# Fitting a helical minibinder to a sigma factor

This site posed a problem of mixed chemistry: leucines and aromatic rings that favor burial lay among charged side chains that need water or a polar partner. The target was a sigma-70 family RNA polymerase sigma factor from Actinomycetes, and the binder was a 67-residue, two-helix miniprotein. All structures and outcomes here are computational predictions, plausible but not verified by measurement.

Target sequence: MGLRLVRAGKHKGDGPSLATEADVRLAYDAHGSELYRYAVRATGDGGASQDIVQEIFLRAWRSGHLFDPALASLRVWLFAIARNVVVDHHRAVGARPWLRGLTDQPADVGPPVADHSERLVHAWVVEEALERIGQEHRQAVTETYLKDRPYADVAAELGIPIGTLRSRVFYGLKALRVVLDEMEVTL

Starting binder: SEEEAEELLELFFETARFFATLLRLYVKLVRQGSNPEVVDKVATLLVNTRKHIFDFWEEYQEVRRRQ

Co-folded model of the target and the binder:
Amino acid sequence: MGLRLVRAGKHKGDGPSLATEADVRLAYDAHGSELYRYAVRATGDGGASQDIVQEIFLRAWRSGHLFDPALASLRVWLFAIARNVVVDHHRAVGARPWLRGLTDQPADVGPPVADHSERLVHAWVVEEALERIGQEHRQAVTETYLKDRPYADVAAELGIPIGTLRSRVFYGLKALRVVLDEMEVTL
Amino acid sequence: SEEEAEELLELFFETARFFATLLRLYVKLVRQGSNPEVVDKVATLLVNTRKHIFDFWEEYQEVRRRQ
């Protein structure tokens, strides 16, 4: 939470915005059902999920001056907030909801073919997707996103300009996203 | 420079799109009852990716103020 919510002053155009209650209502009408389904999937609780969706839009409204439709779609912005609300909900319950949900569910759905299901499990999906993109792109994404290393340090270590590393990350993420989308279809 | 600002903005958007993809994957893994270690790895990647979104936005703003 390092970012201070200072008014950015961007106030141009009639594109999507979160500046008014009416804007927030339009965003709710457009994305509320999708966010609700996300919350239900993340918590397993329909009642908590309604509260979570409400909290998502309250946070979006409070930080709406930081949303710039020229920089990100409203949907992307709202789902970024959704992740944080789900994490906070997990902490409020005093346990990891997904781990608690998994232990409750394994009795019913358990990994039926644990050996071969675990080889097909989706931490693999990210690593397998990385194997499907070019080596330079894979290296750039691995160092910056998986290992969370500063770009300046990675660029210096690799002996390349920071702009080159940024380009490799950009194309690497783009390629990785395509591969992950394709693999998800077969899951 | 304007070129650097454009690069940072493109990275911001692409990182946000990547985040959305990861979030969809995360939700699917949770619903399938996947191995907790797998779910935790994707959650860690989500956290790191979210940090990069804000870092690129902040860097973009800084470059624009100098222009």
């Amino acid at each position: 939470m390092g970012l201070r919510l200072v008014r950015a002053g961007k106030h141009k155009g009639d594109g999507p915005s979160l500046a008014t209650e009416a804007d927030v209502r339009l965003a709710y009408d457009a994305h509320g059902s999708e966010l609700y389904r996300y919350a239900v999937r993340a918590t397993g609780d329909g009642g908590a999920s309604q509260d979570i969706v409400q909290e998502i839009f309250l946070r979006a409204w409070r930080s709406g001056h930081l949303f710039d439709p020229a920089l990100a779609s409203l949907r992307v912005w709202l789902f970024a907030i959704a992740r944080n609300v789900v994490v906070d909900h997990h902490r409020a319950v005093g346990a990891r909801p997904w781990l608690r949900g998994l232990t409750d569910q394994p009795a019913d759905v358990g990994p039926p073919v644990a050996d071969h299901s675990e080889r097909l499990v989706h931490a693999w999906v990210v690593e397998e997707a990385l194997e499907r993109i070019g080596q330079e792109h894979r290296q750039a994404v691995t160092e910056t996103y998986l290992k969370d290393r500063p770009y300046a340090d990675v660029a210096a270590e690799l002996g390349i300009p920071i702009g080159t590393l940024r380009s490799r990350v950009f194309y690497g993420l783009k390629a990785l996203r395509v591969v992950l989308d394709e693999m998800e279809v077969t899951l | 420079s304007e070129e650097e600002a454009e690069e940072l903005l493109e990275l911001f958007f692409e990182t946000a799109r990547f985040f959305a993809t990861l979030l969809r994957l995360y939700v699917k893994l949770v619903r399938q009852g996947s191995n907790p270690e797998v779910v935790d790895k994707v959650a860690t990647l989500l956290v790191n990716t979210r940090k990069h979104i804000f870092d690129f936005w902040e860097e973009y703003q800084e470059v624009r103020r100098r222009q």

Each design was made from the running best, initially the starting binder. All replacements were in the binder.

## 1. Thr15Val/Phe19Leu/Gly33Trp

The model estimated that Thr15Val/Phe19Leu/Gly33Trp left binding about unchanged. On helix 1, valine gave up threonine's hydrogen bond to target Tyr145 but packed against that ring and Leu173. Leu19 lost phenylalanine's contact with target Arg83, and loop position 33 had no steady partner before or after. The pose shifted, and gains and losses may have cancelled. The starting binder remained the running best.

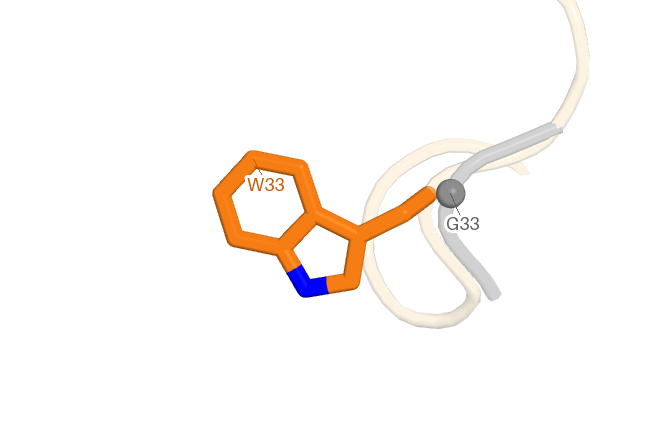
Gly33Trp, with the old residue in gray and the new in orange; target residues, blue in these close-ups, were too distant to draw. Here and below, any dashes link polar atoms that lie close in one sampled model; the text goes by what most predictions agree on, which may be fewer bonds.

## 2. Glu14Trp

With Glu14Trp, the binder ranked below the running best in predicted binding. On helix 1, glutamate had lain against target Phe170 and Lys174, hydrogen-bonded to the Lys174 backbone and formed a salt bridge with Arg177. The variant had no reliable pose, plausibly because a bulky, neutral indole could not replace that charge pairing.

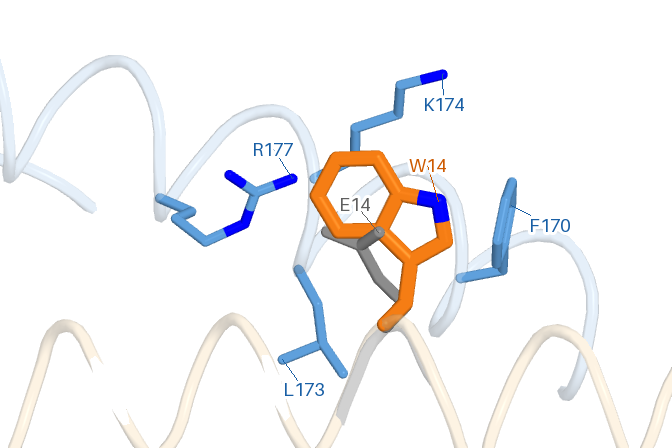
Glu14Trp beside target Phe170, Leu173, Lys174 and Arg177.

## 3. Leu11Ala/Glu14Arg/Leu46Ala

For Leu11Ala/Glu14Arg/Leu46Ala, predicted affinity fell sharply. Alanine trimmed a helix 1 side chain that had rested on target Arg166 and Phe170, while Arg14 put positive charge where target Arg177 had paired with an acid. Leu46, on helix 2, had no steady partner. No dependable pose emerged, and the loss could not be assigned to one replacement.

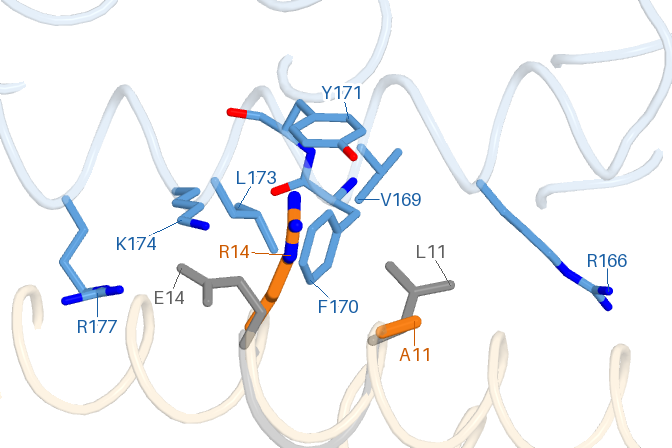
Glu14Arg and Leu11Ala near target Arg166, Phe170, Lys174 and Arg177.

## 4. Phe18Trp

In a word, the prediction for Phe18Trp was worse. The helix 1 phenyl ring had nestled against target Leu173 and Leu176, and the model could not place the variant with confidence. Tryptophan is also aromatic, so its greater size or polar NH may have suited this nonpolar patch poorly.

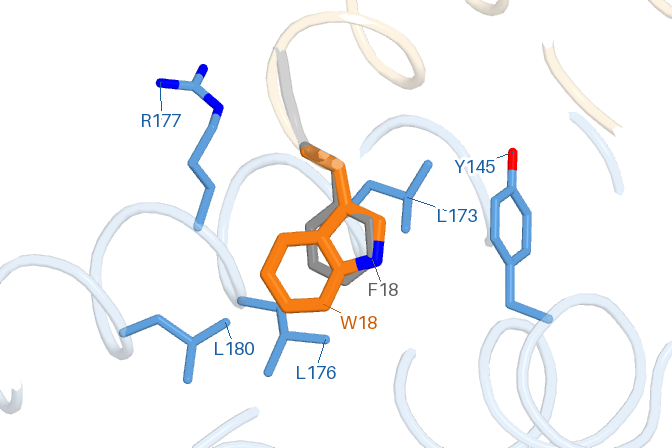
Phe18Trp with target Tyr145, Leu173, Leu176, Arg177 and Leu180.

## 5. Phe13Met/Phe18Arg/Leu25Asp

With Phe13Met/Phe18Arg/Leu25Asp in place, the binder was expected to bind far more weakly. Along helix 1, Phe13 had touched target Ala72, Phe18 had met Leu173 and Leu176, and Leu25 had grazed Val126. The variant's pose was unresolved. Burying charge at 18 or 25 would probably be costly, though neither replacement was tested alone.

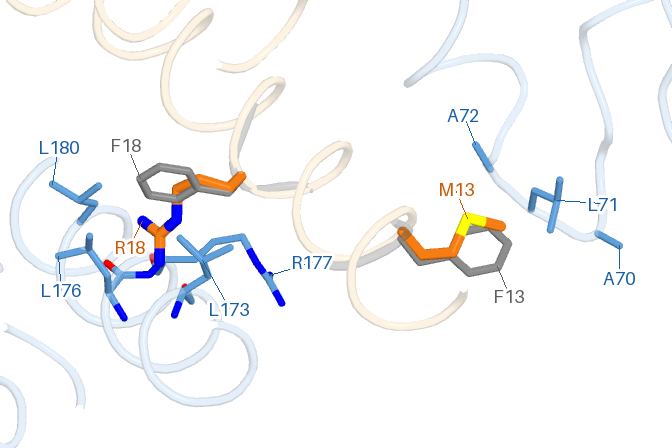
Phe18Arg and Phe13Met with target Leu71, Ala72, Leu173 and Leu176.

## 6. Thr15His/Lys41Phe/Lys51Asp

Next came Thr15His/Lys41Phe/Lys51Asp, which hurt predicted binding. Histidine put a bulkier ring where threonine had hydrogen-bonded to target Tyr145. On helix 2, Lys41 had only brushed target Glu127, but Lys51 had formed a salt bridge with Asp148, which aspartate would tend to repel. Without a trustworthy pose, crowding and repulsion both remained possible causes.

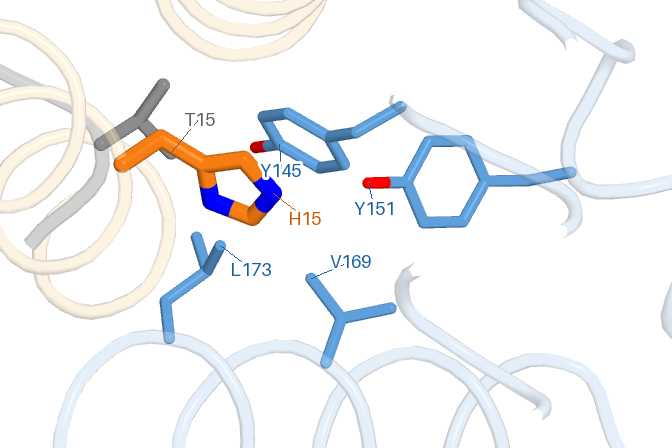
Thr15His among target Tyr145, Tyr151, Val169 and Leu173.

## 7. Leu11Lys/Arg24Leu/Leu46Ile

The model estimated that Leu11Lys/Arg24Leu/Leu46Ile greatly diminished binding. Arg24, on helix 1, had formed salt bridges with target Asp181 and Glu184, which leucine cannot do. Lys11 brought positive charge toward target Arg166, and Leu46 had no steady contact to lose. Either charge change could have contributed, but the model found no convincing pose.

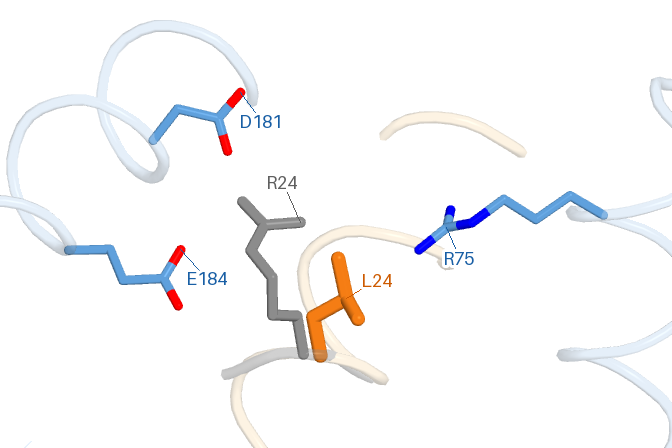
Arg24Leu with target Arg75, Asp181 and Glu184.

## 8. Thr44Gln

With Thr44Gln, the binder ranked far above the running best in predicted binding. The pose shifted, yet this helix 2 position made no steady target contact as either residue, so the contacts did not explain the gain. Glutamine favors helices more than β-branched threonine does and may have steadied the binder. This design became the running best.

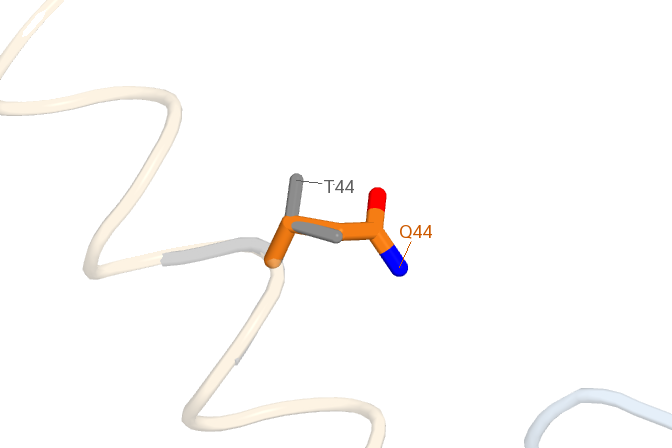
Thr44Gln, with no target residue near enough to draw.

## 9. Ala16Phe/Phe18Tyr/Lys51Ile

For Ala16Phe/Phe18Tyr/Lys51Ile, predicted affinity dropped steeply. Phenylalanine added bulk on helix 1 where alanine had just reached target Leu58. Tyrosine added a hydroxyl to the ring lying against target Leu173, Leu176 and Arg177, and isoleucine removed the charge that paired with Asp148. The pose was uncertain, and any of these could have mattered.

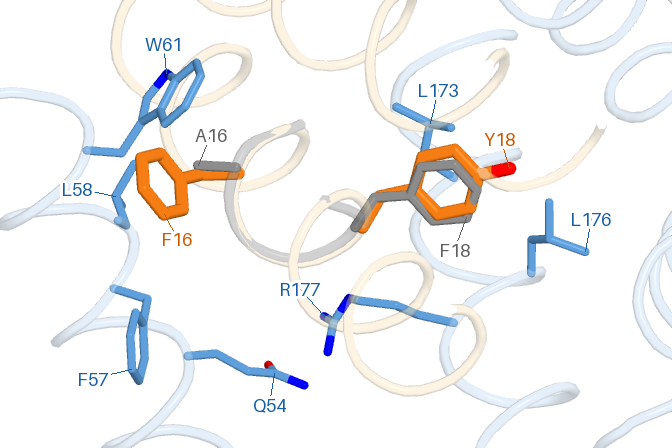
Phe18Tyr and Ala16Phe with target Phe57, Leu58, Trp61, Leu173 and Leu176.

## 10. Arg50Met

The prediction for Arg50Met, put briefly, was much worse. The binder adopted a different pose, although neither side chain at this helix 2 position held a steady target contact. No lost interaction accounted for the result.

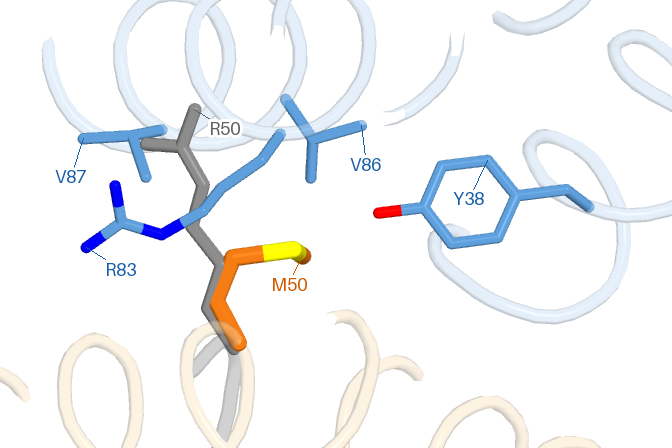
Arg50Met with target Tyr38, Arg83, Val86 and Val87.

## 11. Arg50Ala

With Arg50Ala in place, the binder was expected to bind far less well. It could not be placed reliably, and again the contacts offered no explanation. Arginine may have helped indirectly to hold this particular running best in its pose.

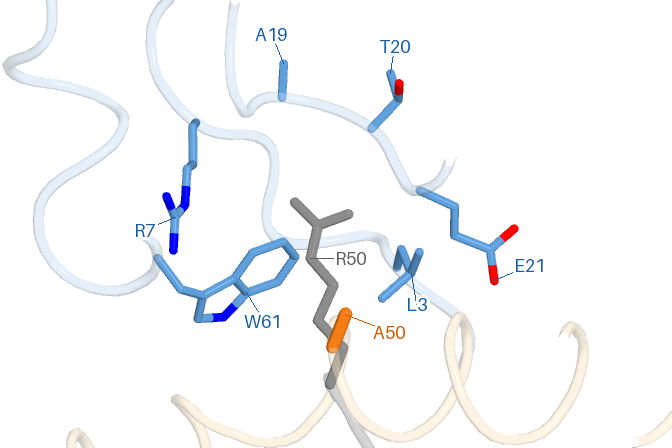
Arg50Ala with target Leu3, Arg7, Glu21 and Trp61.

## 12. Leu11Arg

The next replacement, Leu11Arg, weakened predicted binding. Arginine kept leucine's packing on target Arg166 and Phe170 and added a hydrogen bond to the Arg166 backbone. However, the pose shifted: binder Glu4 lost its salt bridge with Arg166, and binder Val38 and Phe56 left target His122 and Tyr151, although binder Lys41 reached Val126. Positive charge beside Arg166 may have cost more than the new bond returned.

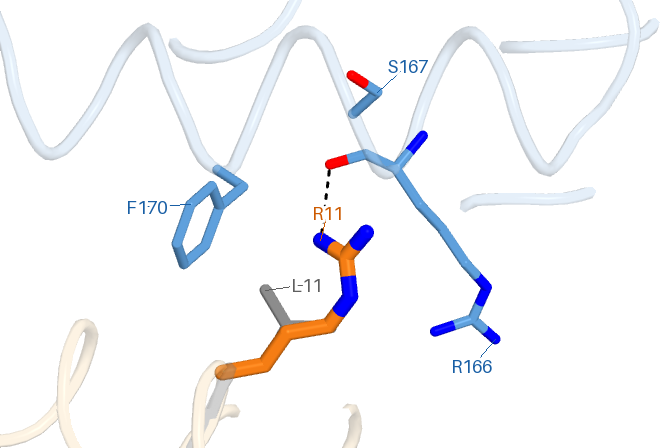
Leu11Arg beside target Arg166, Ser167 and Phe170.

## 13. Leu11Asp/Arg50Glu/Phe54Met

The model estimated that Leu11Asp/Arg50Glu/Phe54Met made little difference to binding. In a shifted pose, Asp11 only skimmed target Arg166 and Phe170, and binder Glu4 lost its salt bridge. Previously unengaged helix 2 positions found partners: Glu50 hydrogen-bonded to target Ser73 and packed against Ala72 and Val76, while Met54 met Arg75. These gains may have offset the losses. The Thr44Gln design remained the running best.

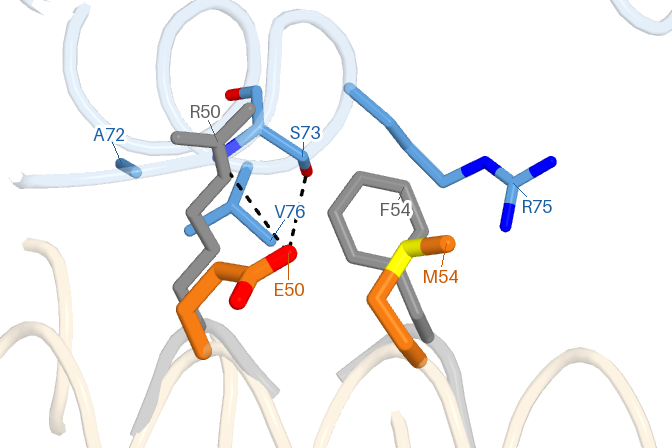
Arg50Glu and Phe54Met with target Ala72, Ser73, Arg75 and Val76.

## 14. Tyr26Ala

With Tyr26Ala, the binder ranked alongside the running best in predicted binding. This helix 1 tyrosine had touched target Trp98 in the starting binder but had no steady partner in the running best, which may explain why the ring was dispensable. Alanine found none either. The pose shifted, binder Lys41 lost a salt bridge with target Glu127, and the replacement was not kept.

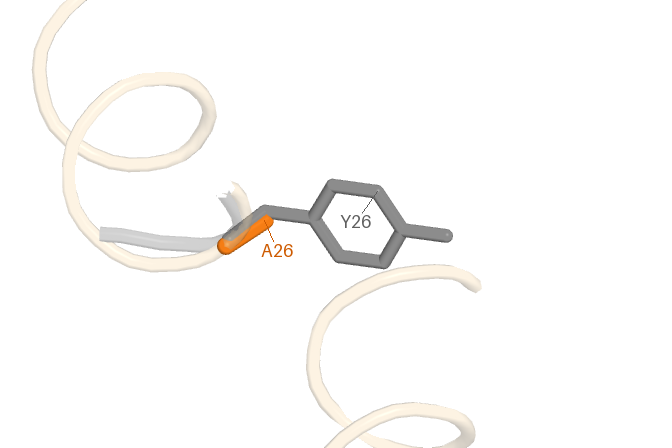
Tyr26Ala, with no target residue within drawing range.

## 15. His52Lys

For His52Lys, predicted affinity rose greatly. On helix 2, lysine retained histidine's hydrogen bond to the target Thr144 backbone and its packing on Thr144 and Tyr145. It lost contact with Tyr151 but gained a salt bridge with Asp148, probably helped by its reach and more dependable positive charge. As the pose shifted, binder Glu14 met target Leu173 and binder Lys41 parted from Glu127. Thr44Gln/His52Lys became the running best.

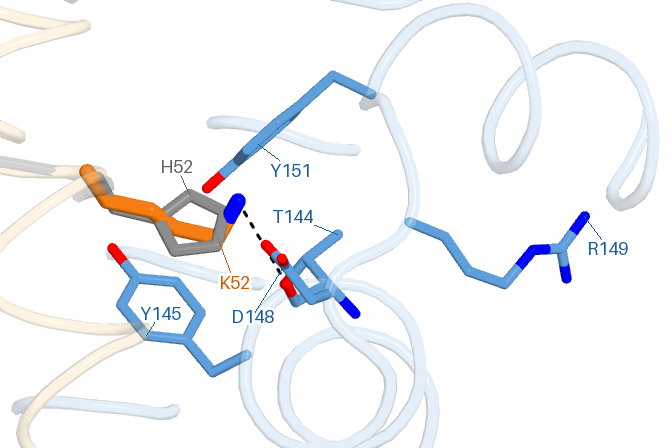
His52Lys among target Thr144, Tyr145, Asp148, Arg149 and Tyr151.

## 16. Arg50Ala

In a word, the prediction for Arg50Ala on this background was neutral. Neither residue held a steady target contact, and a shift in pose brought binder Leu25 onto target Val125. The same replacement had been very costly in design 11, so Lys52 may have anchored helix 2 well enough to make arginine unnecessary. The running best kept Arg50.

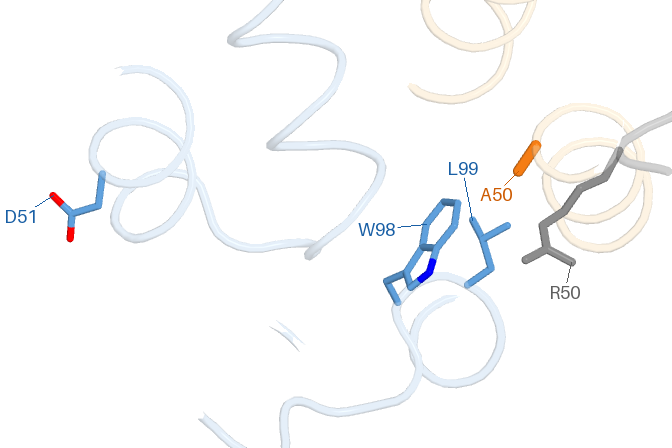
Arg50Ala with target Asp51, Trp98 and Leu99.

## 17. Gln32Lys

With Gln32Lys in place, the binder was expected to bind about equally well. At the end of helix 1, glutamine's hydrogen bond to the target Leu187 backbone gave way to lysine packing on that residue. The pose shifted and binder Leu25 met target Val125. The exchange appeared even and was not carried forward.

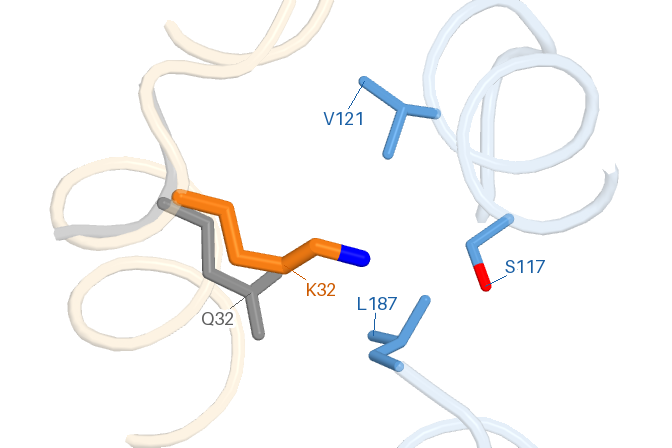
Gln32Lys with target Ser117, Val121 and Leu187.

## 18. Val38Glu/Leu46Met/Phe56Asn

Next came Val38Glu/Leu46Met/Phe56Asn, all on helix 2, which improved predicted binding. Valine had touched target Ala123, whereas Glu38 lay against Trp124 and hydrogen-bonded to the Val125 backbone. Flexible Met46 reached target Val87, where leucine had no steady contact. Asn56 kept phenylalanine's packing on target Tyr151 and added a hydrogen bond to it. The pose shifted too, bringing binder Leu11 onto Tyr151, and no single replacement could be credited. This design became the running best.

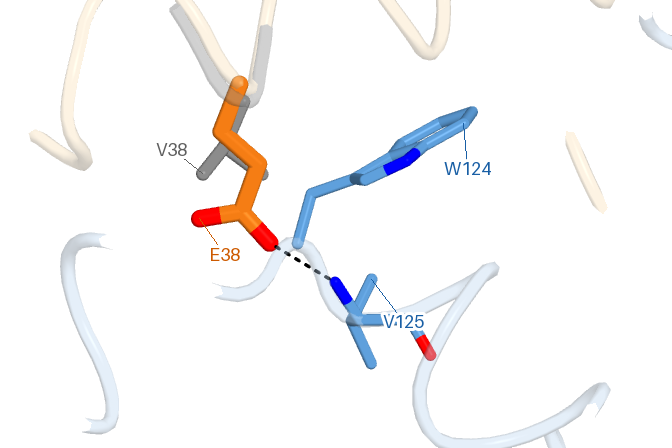
Val38Glu beside target Trp124 and Val125.

## The overall best and what the target favored

The best design carried Val38Glu/Thr44Gln/Leu46Met/His52Lys/Phe56Asn. Its predicted binding was far better than the starting binder's, and its interface was modelled with confidence.

Final binder: SEEEAEELLELFFETARFFATLLRLYVKLVRQGSNPEEVDKVAQLMVNTRKKIFDNWEEYQEVRRRQ

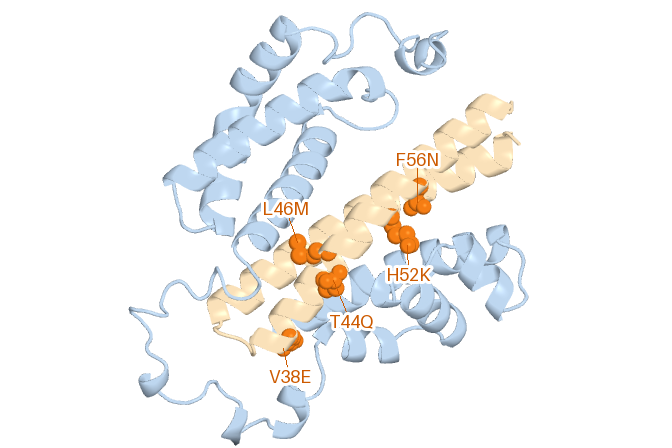
The final complex, with the target in pale blue, the binder in pale orange and side chains that differ from the start as orange spheres.

On helix 1, the predictions favored nonpolar packing flanked by matched charges: Phe18 against target Leu173 and Leu176, Leu11 against Phe170 and Arg166, and acidic Glu14 paired with Arg177. A small residue at 15 beside target Tyr145 and basic Arg24 facing Asp181 and Glu184 also appeared suitable, though both were changed only in combinations.

On helix 2, they most clearly favored Lys52, which joined Lys51 at target Asp148, and helix-forming Gln44, which had no steady contact. Glu38, Met46 and Asn56 were favored as a set, offering hydrogen bonds to target Val125 and Tyr151 and packing on Val87.

The predictions disfavored tryptophan at 14 or 18 and arginine at 11, and less certainly a polar residue at 18 or the loss of positive charge at 24 or 51. Arg50 seemed worth keeping: its importance depended on the background, and in the final model it formed a salt bridge with target Asp88, despite lying near Arg59.